Mutating a nanobody against a phage tail assembly protein

The surface this nanobody covers, on a phage tail assembly protein from Streptomycetaceae, is mostly helical, with nonpolar side chains lying among polar and charged ones. All the structures and binding effects described here come from computation, not from measurement.

Target sequence: MAKLNVADLRSEAATRYAALELETEDGRTIVLRNLLRLDDAARKTAQALLGAFAKKASGKGGKGKESTDDLAELDAQERAITDFLLLVADDTEALRDLLADFDLALKMALVEHWTEATQPGEAQRSAS

Starting nanobody: QVQLQESGGGLVQPGGSLRLSCAASGSISSRSMVGWYRQAPGKQREPVAISFSEILIWYAEPVKGRFTISRDNAQNKVYLQMNSLKPEDTAVYYCWLRRFSGLLGSWGQGTQVTVSS

Structure prediction before any mutation:
Amino acid sequence: MAKLNVADLRSEAATRYAALELETEDGRTIVLRNLLRLDDAARKTAQALLGAFAKKASGKGGKGKESTDDLAELDAQERAITDFLLLVADDTEALRDLLADFDLALKMALVEHWTEATQPGEAQRSAS
Amino acid sequence: QVQLQESGGGLVQPGGSLRLSCAASGSISSRSMVGWYRQAPGKQREPVAISFSEILIWYAEPVKGRFTISRDNAQNKVYLQMNSLKPEDTAVYYCWLRRFSGLLGSWGQGTQVTVSS
Repeated sequence: MAKLNVADLRSEAATRYAALELETEDGRTIVLRNLLRLDDAARKTAQALLGAFAKKASGKGGKGKESTDDLAELDAQERAITDFLLLVADDTEALRDLLADFDLALKMALVEHWTEATQPGEAQRSAS
Repeated sequence: QVQLQESGGGLVQPGGSLRLSCAASGSISSRSMVGWYRQAPGKQREPVAISFSEILIWYAEPVKGRFTISRDNAQNKVYLQMNSLKPEDTAVYYCWLRRFSGLLGSWGQGTQVTVSS
């Protein structure tokens, strides 16, 4: 007979589907949650953001305008990244304040670190 | 720079199925968005299916329930299973990949799908 304690299951999920803890320069901690730890409403919002990003990334301009401007694509990417990070954050206002000083390169680097911390499909080392 | 090559397109009757494959020359990691776009003659290229991760996937409304995107990161492959095909699905289908840390995505050369009696 196998037994499973719900408290142990919760602890396992917290470890297995870890978040990224972002420590700000002034000592605050912002938690960027794992996708599997979002509630249903937040996951539906994330899906809508992905769709909006996909439409703008088509390379032909989203509103029927013929735009091959790579700068417009980068602006759409930056907005999508920002909205996504805010969605997964535990403290949206603290993150918004921090991101106000970030350029696109920093936002992209943050998404990459978040992905590494929360997507265990690569050859990750546990307890890294 | 990742190079992408699609295959599996062709002519199929309405109601039929096709499976598109996309081979990437570089690593597809969990840090990559992958997807399929399509472009019908005289129309703008439009997204069909985008995968952010194994659990966050977006489908365009006309293809929901009929198309399934999947990825095999170990094999550097992306797939699109297309069922219950309709004449309006006729288009050139493009594979797309973008790393989260990258500035722009990479596009394949496209594969033609024609749904006709």

Numbering is sequential along each chain, with no antibody scheme applied. At the start, the binder's CDR2 lies against the target's Leu35, Leu36 and the helix from Ala46 to Lys55. CDR3 reaches target residues including Leu74, Gln77 and Met108, while CDR1 meets Phe53, Thr115 and Glu116. Every mutation below is in the binder, and each variant is built on and compared with the running best.

The first variant changes Arg98 to Leu in CDR3, and its predicted binding surpasses that of the starting design. Arg98 rests against the target's Phe53 and Gln77 and hydrogen bonds to the latter, whereas leucine keeps only Phe53. A compact nonpolar side chain probably suits this aromatic neighbor well enough to outweigh the lost bond, and it avoids burying a charge. Leu98 is carried forward.

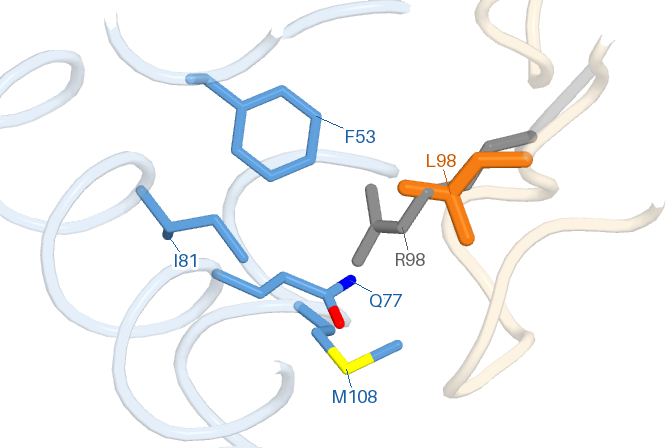
Arg98 to Leu beside target Phe53, Gln77, Ile81 and Met108, with the old side chain gray, the new one orange and target residues blue. These views use one predicted model apiece and draw its polar contacts as dashes; the description keeps to bonds found in a majority of the models.

Compared with the running best, the binder carrying Ile55 to Ser in CDR2 shows a predicted loss of affinity. Isoleucine nestles against the target's Leu35 and Leu36, while serine only grazes them and Gln119. Hydrogen bonds appear from binder Ser53 to target Gln119 and from the binder's Leu103 backbone to target Gln77, but they apparently cannot replace the hydrophobic contact. Ile55 stays.

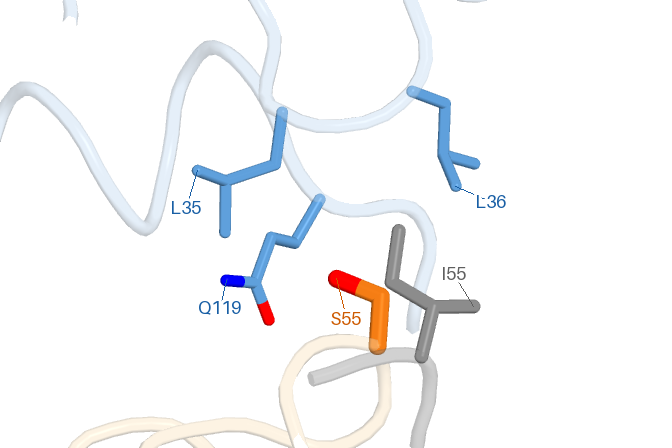
Ile55 to Ser with target Leu35, Leu36 and Gln119.

Taken on its own, Glu54 to His in CDR2 appears binding-neutral in the model. The glutamate has no lasting contact with the target. Histidine touches the target's Glu122 and forms a backbone hydrogen bond with it, while binder Arg31 loses contact with target Glu112. The gain and loss may cancel, and the mutation is not kept.

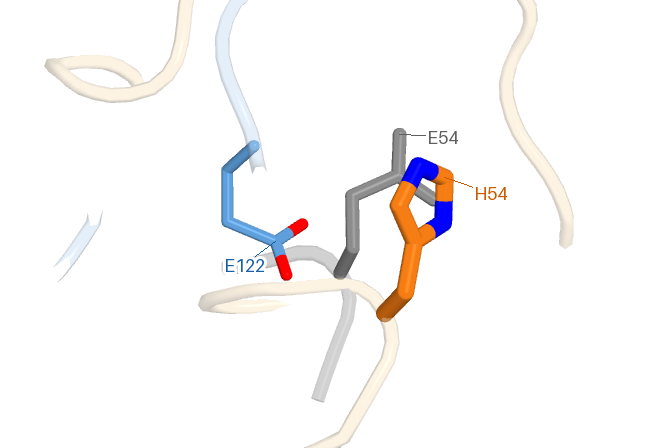
Glu54 to His with target Glu122.

The model says Leu56 to Thr, also in CDR2, greatly weakens the interface. Leu56 sits among the target's Leu35, Ala46, Gln47 and Phe84, a largely nonpolar pocket. The threonine variant cannot be placed reliably on the target, so there are no new contacts to read. A shorter, more polar side chain presumably leaves that pocket underfilled, and Leu56 remains.

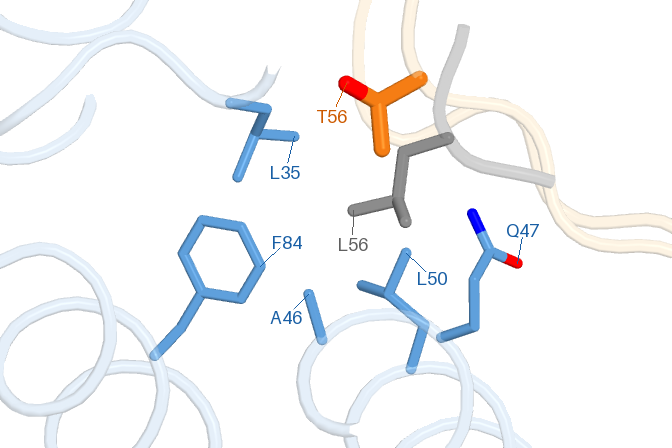
Leu56 to Thr with target Leu35, Ala46, Gln47, Leu50 and Phe84.

The binder bearing both Ile50 to Gly and Trp58 to Leu is predicted to stick far worse than the running best. These CDR2 residues cover one target helix, Ile50 at Leu50 and Ala54, and Trp58 at Leu50, Gly51, Ala54 and Lys55. With both shrunk, the model finds no dependable binding arrangement. Lost nonpolar surface is the likely cause, though this variant cannot divide the blame. Neither mutation is kept.

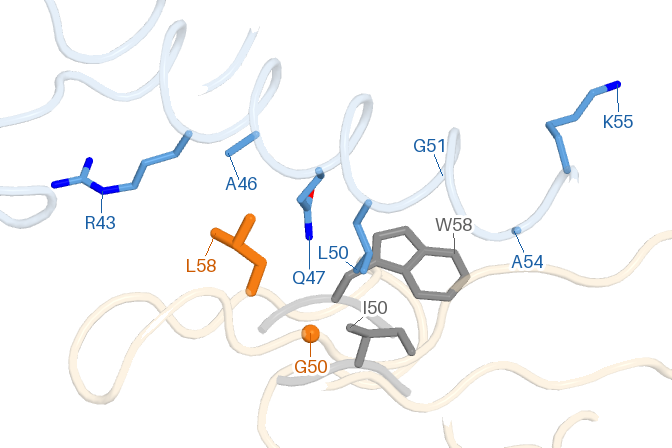
Ile50 to Gly and Trp58 to Leu with target Gln47, Leu50, Gly51, Ala54 and Lys55.

Computed binding by the Leu103 to Ile variant resembles that of the running best. In CDR3, the leucine touches the target's Leu74 and Met108, and isoleucine retains only Leu74. The site seems to accept either shape of aliphatic side chain, and Leu103 stays.

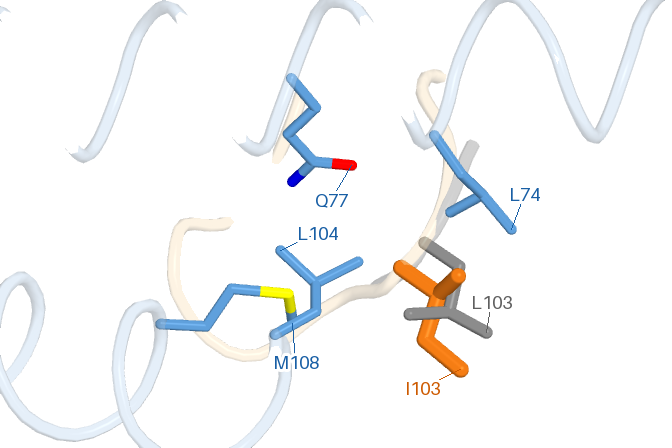
Leu103 to Ile with target Leu74, Gln77 and Met108.

Relative to the running best, the binder carrying Glu54 to Arg and Phe100 to Tyr shows essentially no change in predicted affinity. Position 54 goes from having no steady partner to placing a positive charge near the target's Arg125. In CDR3, Phe100 leans on target Val111, whereas tyrosine only brushes Met108 and Thr115. Both changes look unhelpful, so the contacts do not explain the even result. The pair is set aside.

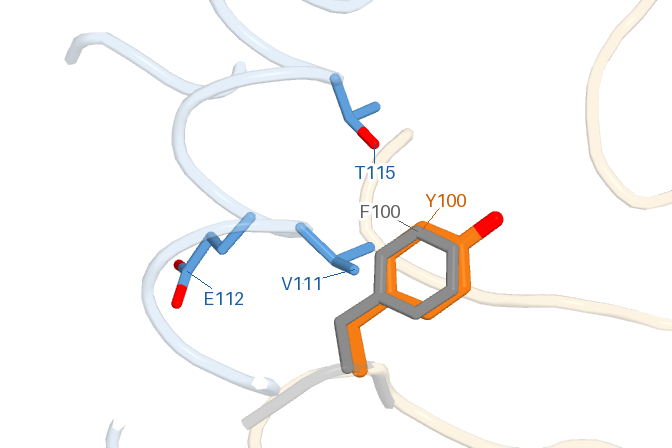
Phe100 to Tyr with target Val111, Glu112 and Thr115.

Taken together, Ser101 to Gly and Leu103 to Ile in CDR3 appear neutral for modelled binding. Ser101 only skims the target's Met108 and Glu112, and glycine skims Met108 alone, so there is probably little to lose. Ile103 again holds target Leu74 and gives up Met108, while binder Phe52 picks up target Leu35. The running best is unchanged.

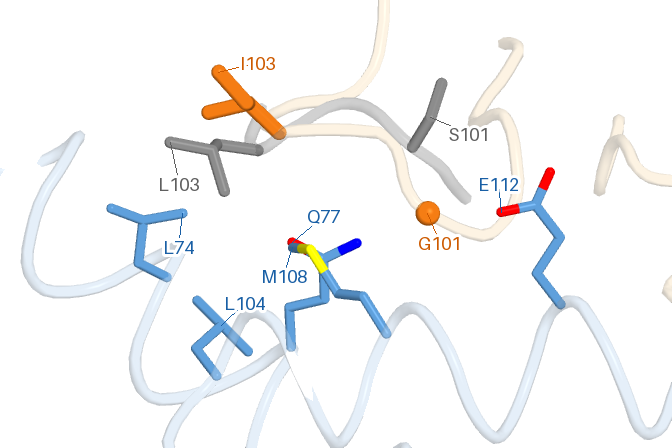
Ser101 to Gly and Leu103 to Ile with target Leu74, Gln77, Met108 and Glu112.

According to the model, Leu104 to Phe in CDR3 strengthens the interface. The leucine lies against the target's Asp70 and Glu73, and phenylalanine keeps both while extending to Leu74. The larger ring plausibly helps by reaching a nonpolar partner beside the acidic residues. Elsewhere, binder Phe52 gains contact with target Leu35, and binder Trp58 with target Gln47. Phe104 joins Leu98 in the running best.

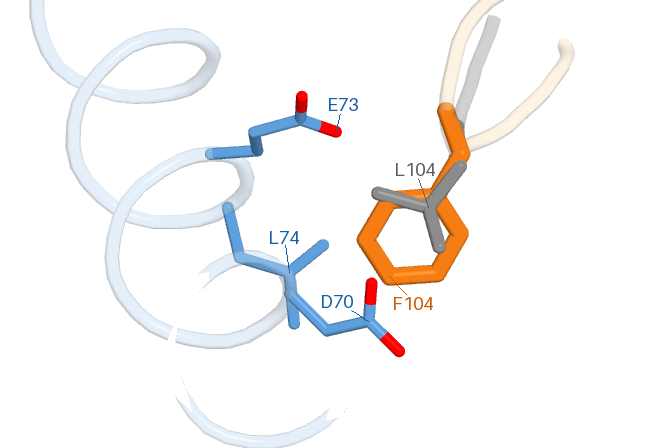
Leu104 to Phe with target Asp70, Glu73 and Leu74.

On this updated background, the binder bearing Ile55 to Ser is expected to stick far worse than the running best. Serine keeps the target's Leu36 but lets go of Leu35, and binder Phe52 loses Leu35 too. This suggests that Ile55 supports a small hydrophobic cluster which a short polar side chain cannot maintain. The isoleucine is retained.

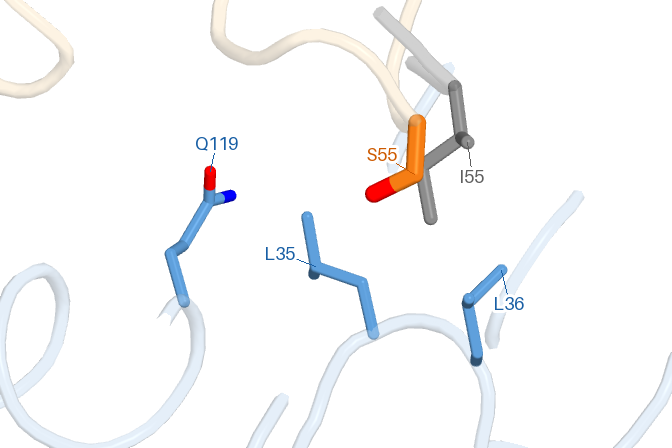
Ile55 to Ser with target Leu35, Leu36 and Gln119.

Predicted binding by the Trp58 to Leu variant trails far behind that of the running best. Tryptophan spreads across the target's Gln47, Leu50, Gly51 and Lys55, and with leucine the model cannot settle on a complex. Glycine leaves an open spot on a helix, which a broad, flat ring probably covers better than leucine can. Trp58 stays. This mutation could account for the earlier result with Ile50 to Gly, leaving the importance of the binder's Ile50 unresolved.

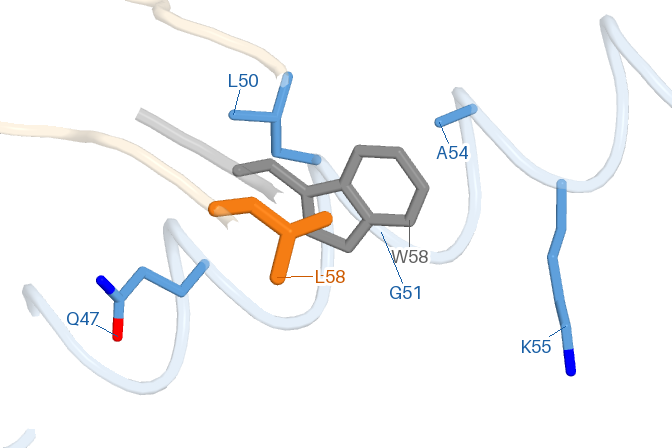
Trp58 to Leu with target Gln47, Leu50, Gly51, Ala54 and Lys55.

Against the running best, the binder carrying Ser29 to Gly in CDR1 shows about the same computed affinity. Either residue makes only glancing contact with the target's Glu122, consistent with a peripheral position. Binder Trp58 loses target Gln47 at no evident cost. Ser29 is left in place.

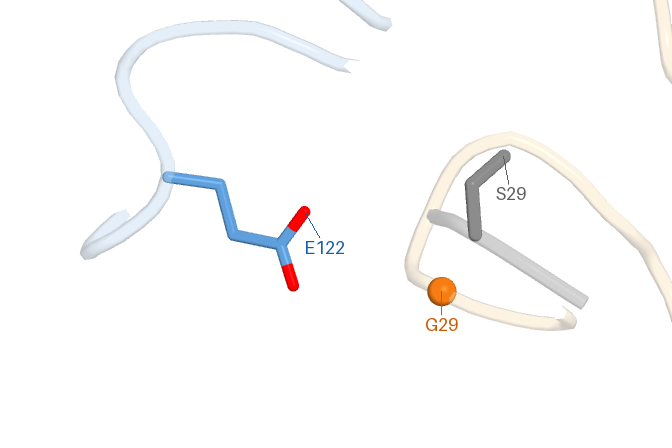
Ser29 to Gly with target Glu122.

By itself, Arg31 to His in CDR1 appears to leave predicted binding where it is. Arginine forms salt bridges with the target's Glu112 and Glu116, and histidine trades them for contact with Thr115. The bridges may be worth little overall, since charged groups give up favorable interactions with water in order to pair. Arg31 remains.

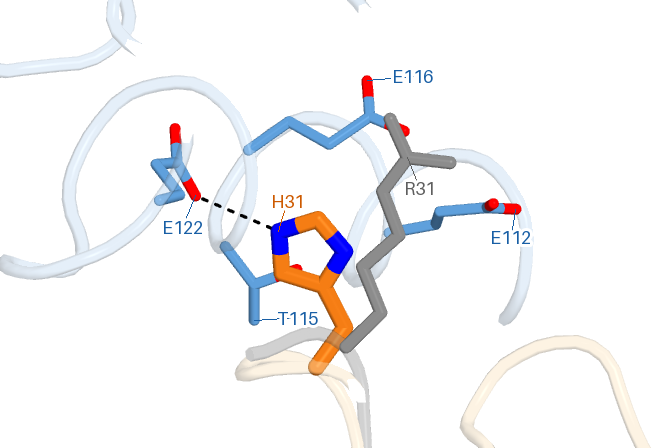
Arg31 to His with target Glu112, Thr115, Glu116 and Glu122.

The model says Ser53 to Gly in CDR2, combined with Phe100 to Leu in CDR3, strengthens the interface. Ser53 lightly touches the target's Leu35 and Gln119, and glycine has no steady partner. Phe100 contacts target Val111 and Thr115, whereas leucine tucks against Ile81 and Val111 and makes a backbone hydrogen bond to Gln77.

The surroundings shift as well. Binder Met33 gains target Leu50 and Phe84, and binder Arg31 gains Thr115, while binder Phe52 and Leu103 lose target Leu35 and Leu74, respectively. The nanobody may be seating more snugly on the nonpolar surface, but neither mutation can be credited separately. Both are carried forward.

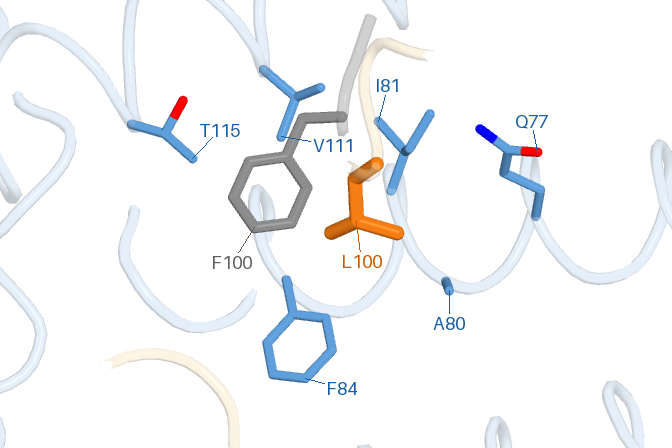
Phe100 to Leu with target Gln77, Ile81, Val111 and Thr115.

The binder bearing Leu100 to Tyr is predicted to stick worse than the running best. Tyrosine gives up the target's Ile81 and Val111 and the backbone bond to Gln77, resting on Glu112 instead. The binder also loses Met33's contact with target Phe84, Trp58's with Gln47 and Arg99's salt bridge to Glu112, although Phe52 and Leu103 regain their lost partners. Since tyrosine and phenylalanine fare similarly in the earlier paired variant, ring bulk seems a likelier problem than the hydroxyl. Leu100 stays.

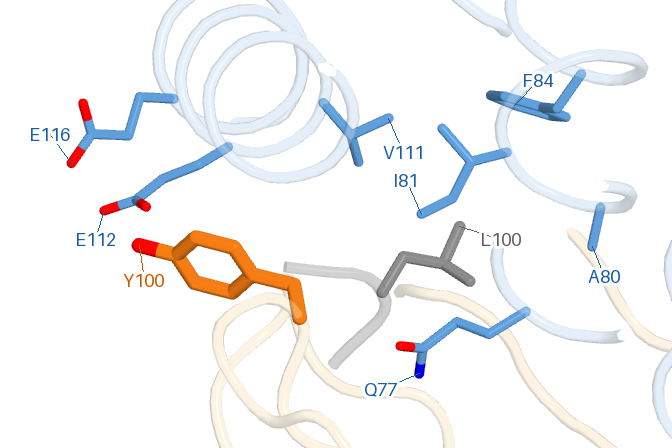
Leu100 to Tyr with target Gln77, Ile81, Val111 and Glu112.

Modelled binding by the Phe104 to His variant falls short of the running best. Histidine keeps the target's Asp70 and hydrogen bonds to Glu73, but no longer reaches Leu74. Binder Met33 and Leu56 lose target Phe84 and binder Trp58 loses Gln47, while binder Leu100 gains Thr115. Even beside acidic residues, nonpolar coverage seems to be worth more than a hydrogen bond, and Phe104 is retained.

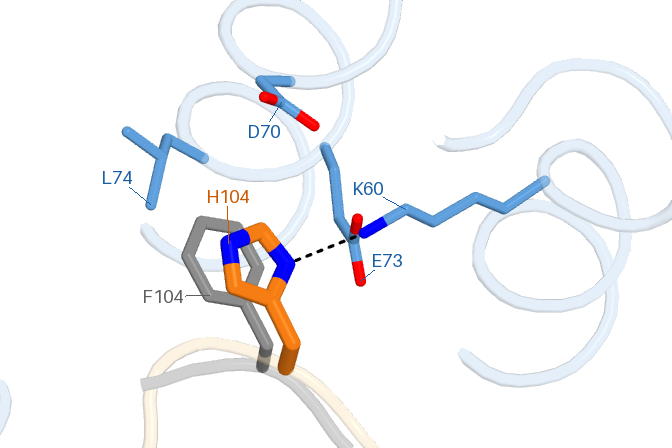
Phe104 to His with target Asp70, Glu73 and Leu74.

Compared with the running best, the binder carrying Gly53 to Ser and Phe104 to Ser shows a large predicted loss of affinity. Position 53 has no steady target contact either way. Ser104 abandons the target's Asp70, Glu73 and Leu74 and merely grazes Gln77. Binder Leu103 recovers Leu74, but binder Met33 loses target Leu50 and Phe84, and binder Arg31 loses contact with Glu116. Removing the ring fits the other results at position 104, though restoring Ser53 may also contribute. Neither mutation is kept.

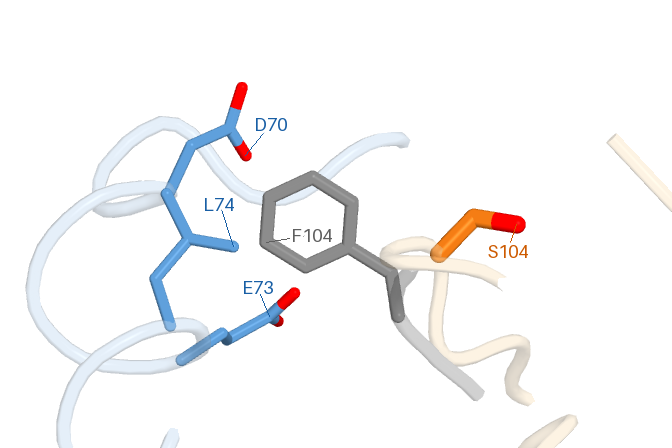
Phe104 to Ser with target Asp70, Glu73 and Leu74.

Taken together, Glu54 to Gly and Ile55 to Ser appear to disfavor binding in the model. Neither glutamate nor glycine at 54 engages the target steadily. Ser55 keeps target Leu36 and adds a backbone hydrogen bond to Arg43, but loses Leu35. This agrees with the other Ser55 variants, although the glycine's share is unknown. The pair is not adopted.

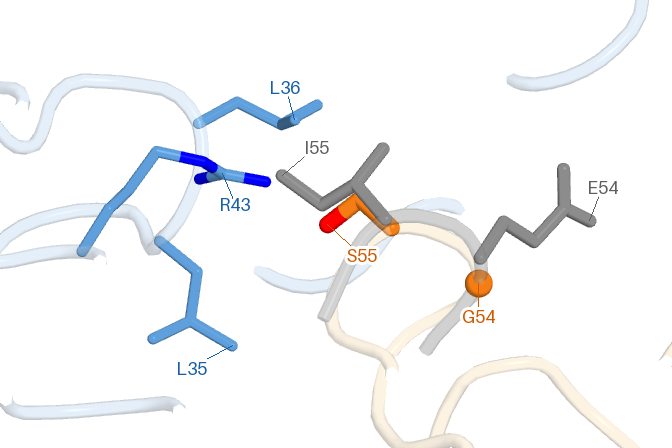
Glu54 to Gly and Ile55 to Ser with target Leu35, Leu36 and Arg43.

The best design overall carries Ser53 to Gly, Arg98 to Leu, Phe100 to Leu and Leu104 to Phe. It is predicted to bind far better than the starting nanobody, and its interface is modelled with confidence.

Final nanobody: QVQLQESGGGLVQPGGSLRLSCAASGSISSRSMVGWYRQAPGKQREPVAISFGEILIWYAEPVKGRFTISRDNAQNKVYLQMNSLKPEDTAVYYCWLLRLSGLFGSWGQGTQVTVSS

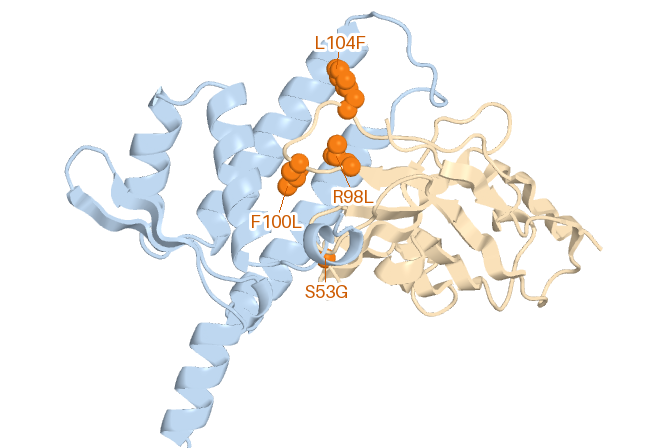
The whole final complex, with the target pale blue, the binder pale orange and side chains that differ from the start as orange spheres.

For this target, the predictions favor well-fitted nonpolar side chains in both CDR2 and CDR3. In the binder's CDR2, that means Ile55 against target Leu35 and Leu36, Leu56 in the pocket by Phe84, and the broad ring of Trp58 over Gly51. In CDR3, it means Leu98 by target Phe53, Leu100 against Ile81 and Val111 (adopted together with Gly53), and Phe104 reaching Leu74. Binder positions 29, 31, 54, 101 and 103 look tolerant of the replacements that leave predicted binding unchanged.

The predictions argue against small polar residues at binder positions 55 and 56, a smaller side chain at 58, tyrosine in place of Leu100 and polar replacements at 104. In these variants, a new hydrogen bond does not make up for lost hydrophobic contact.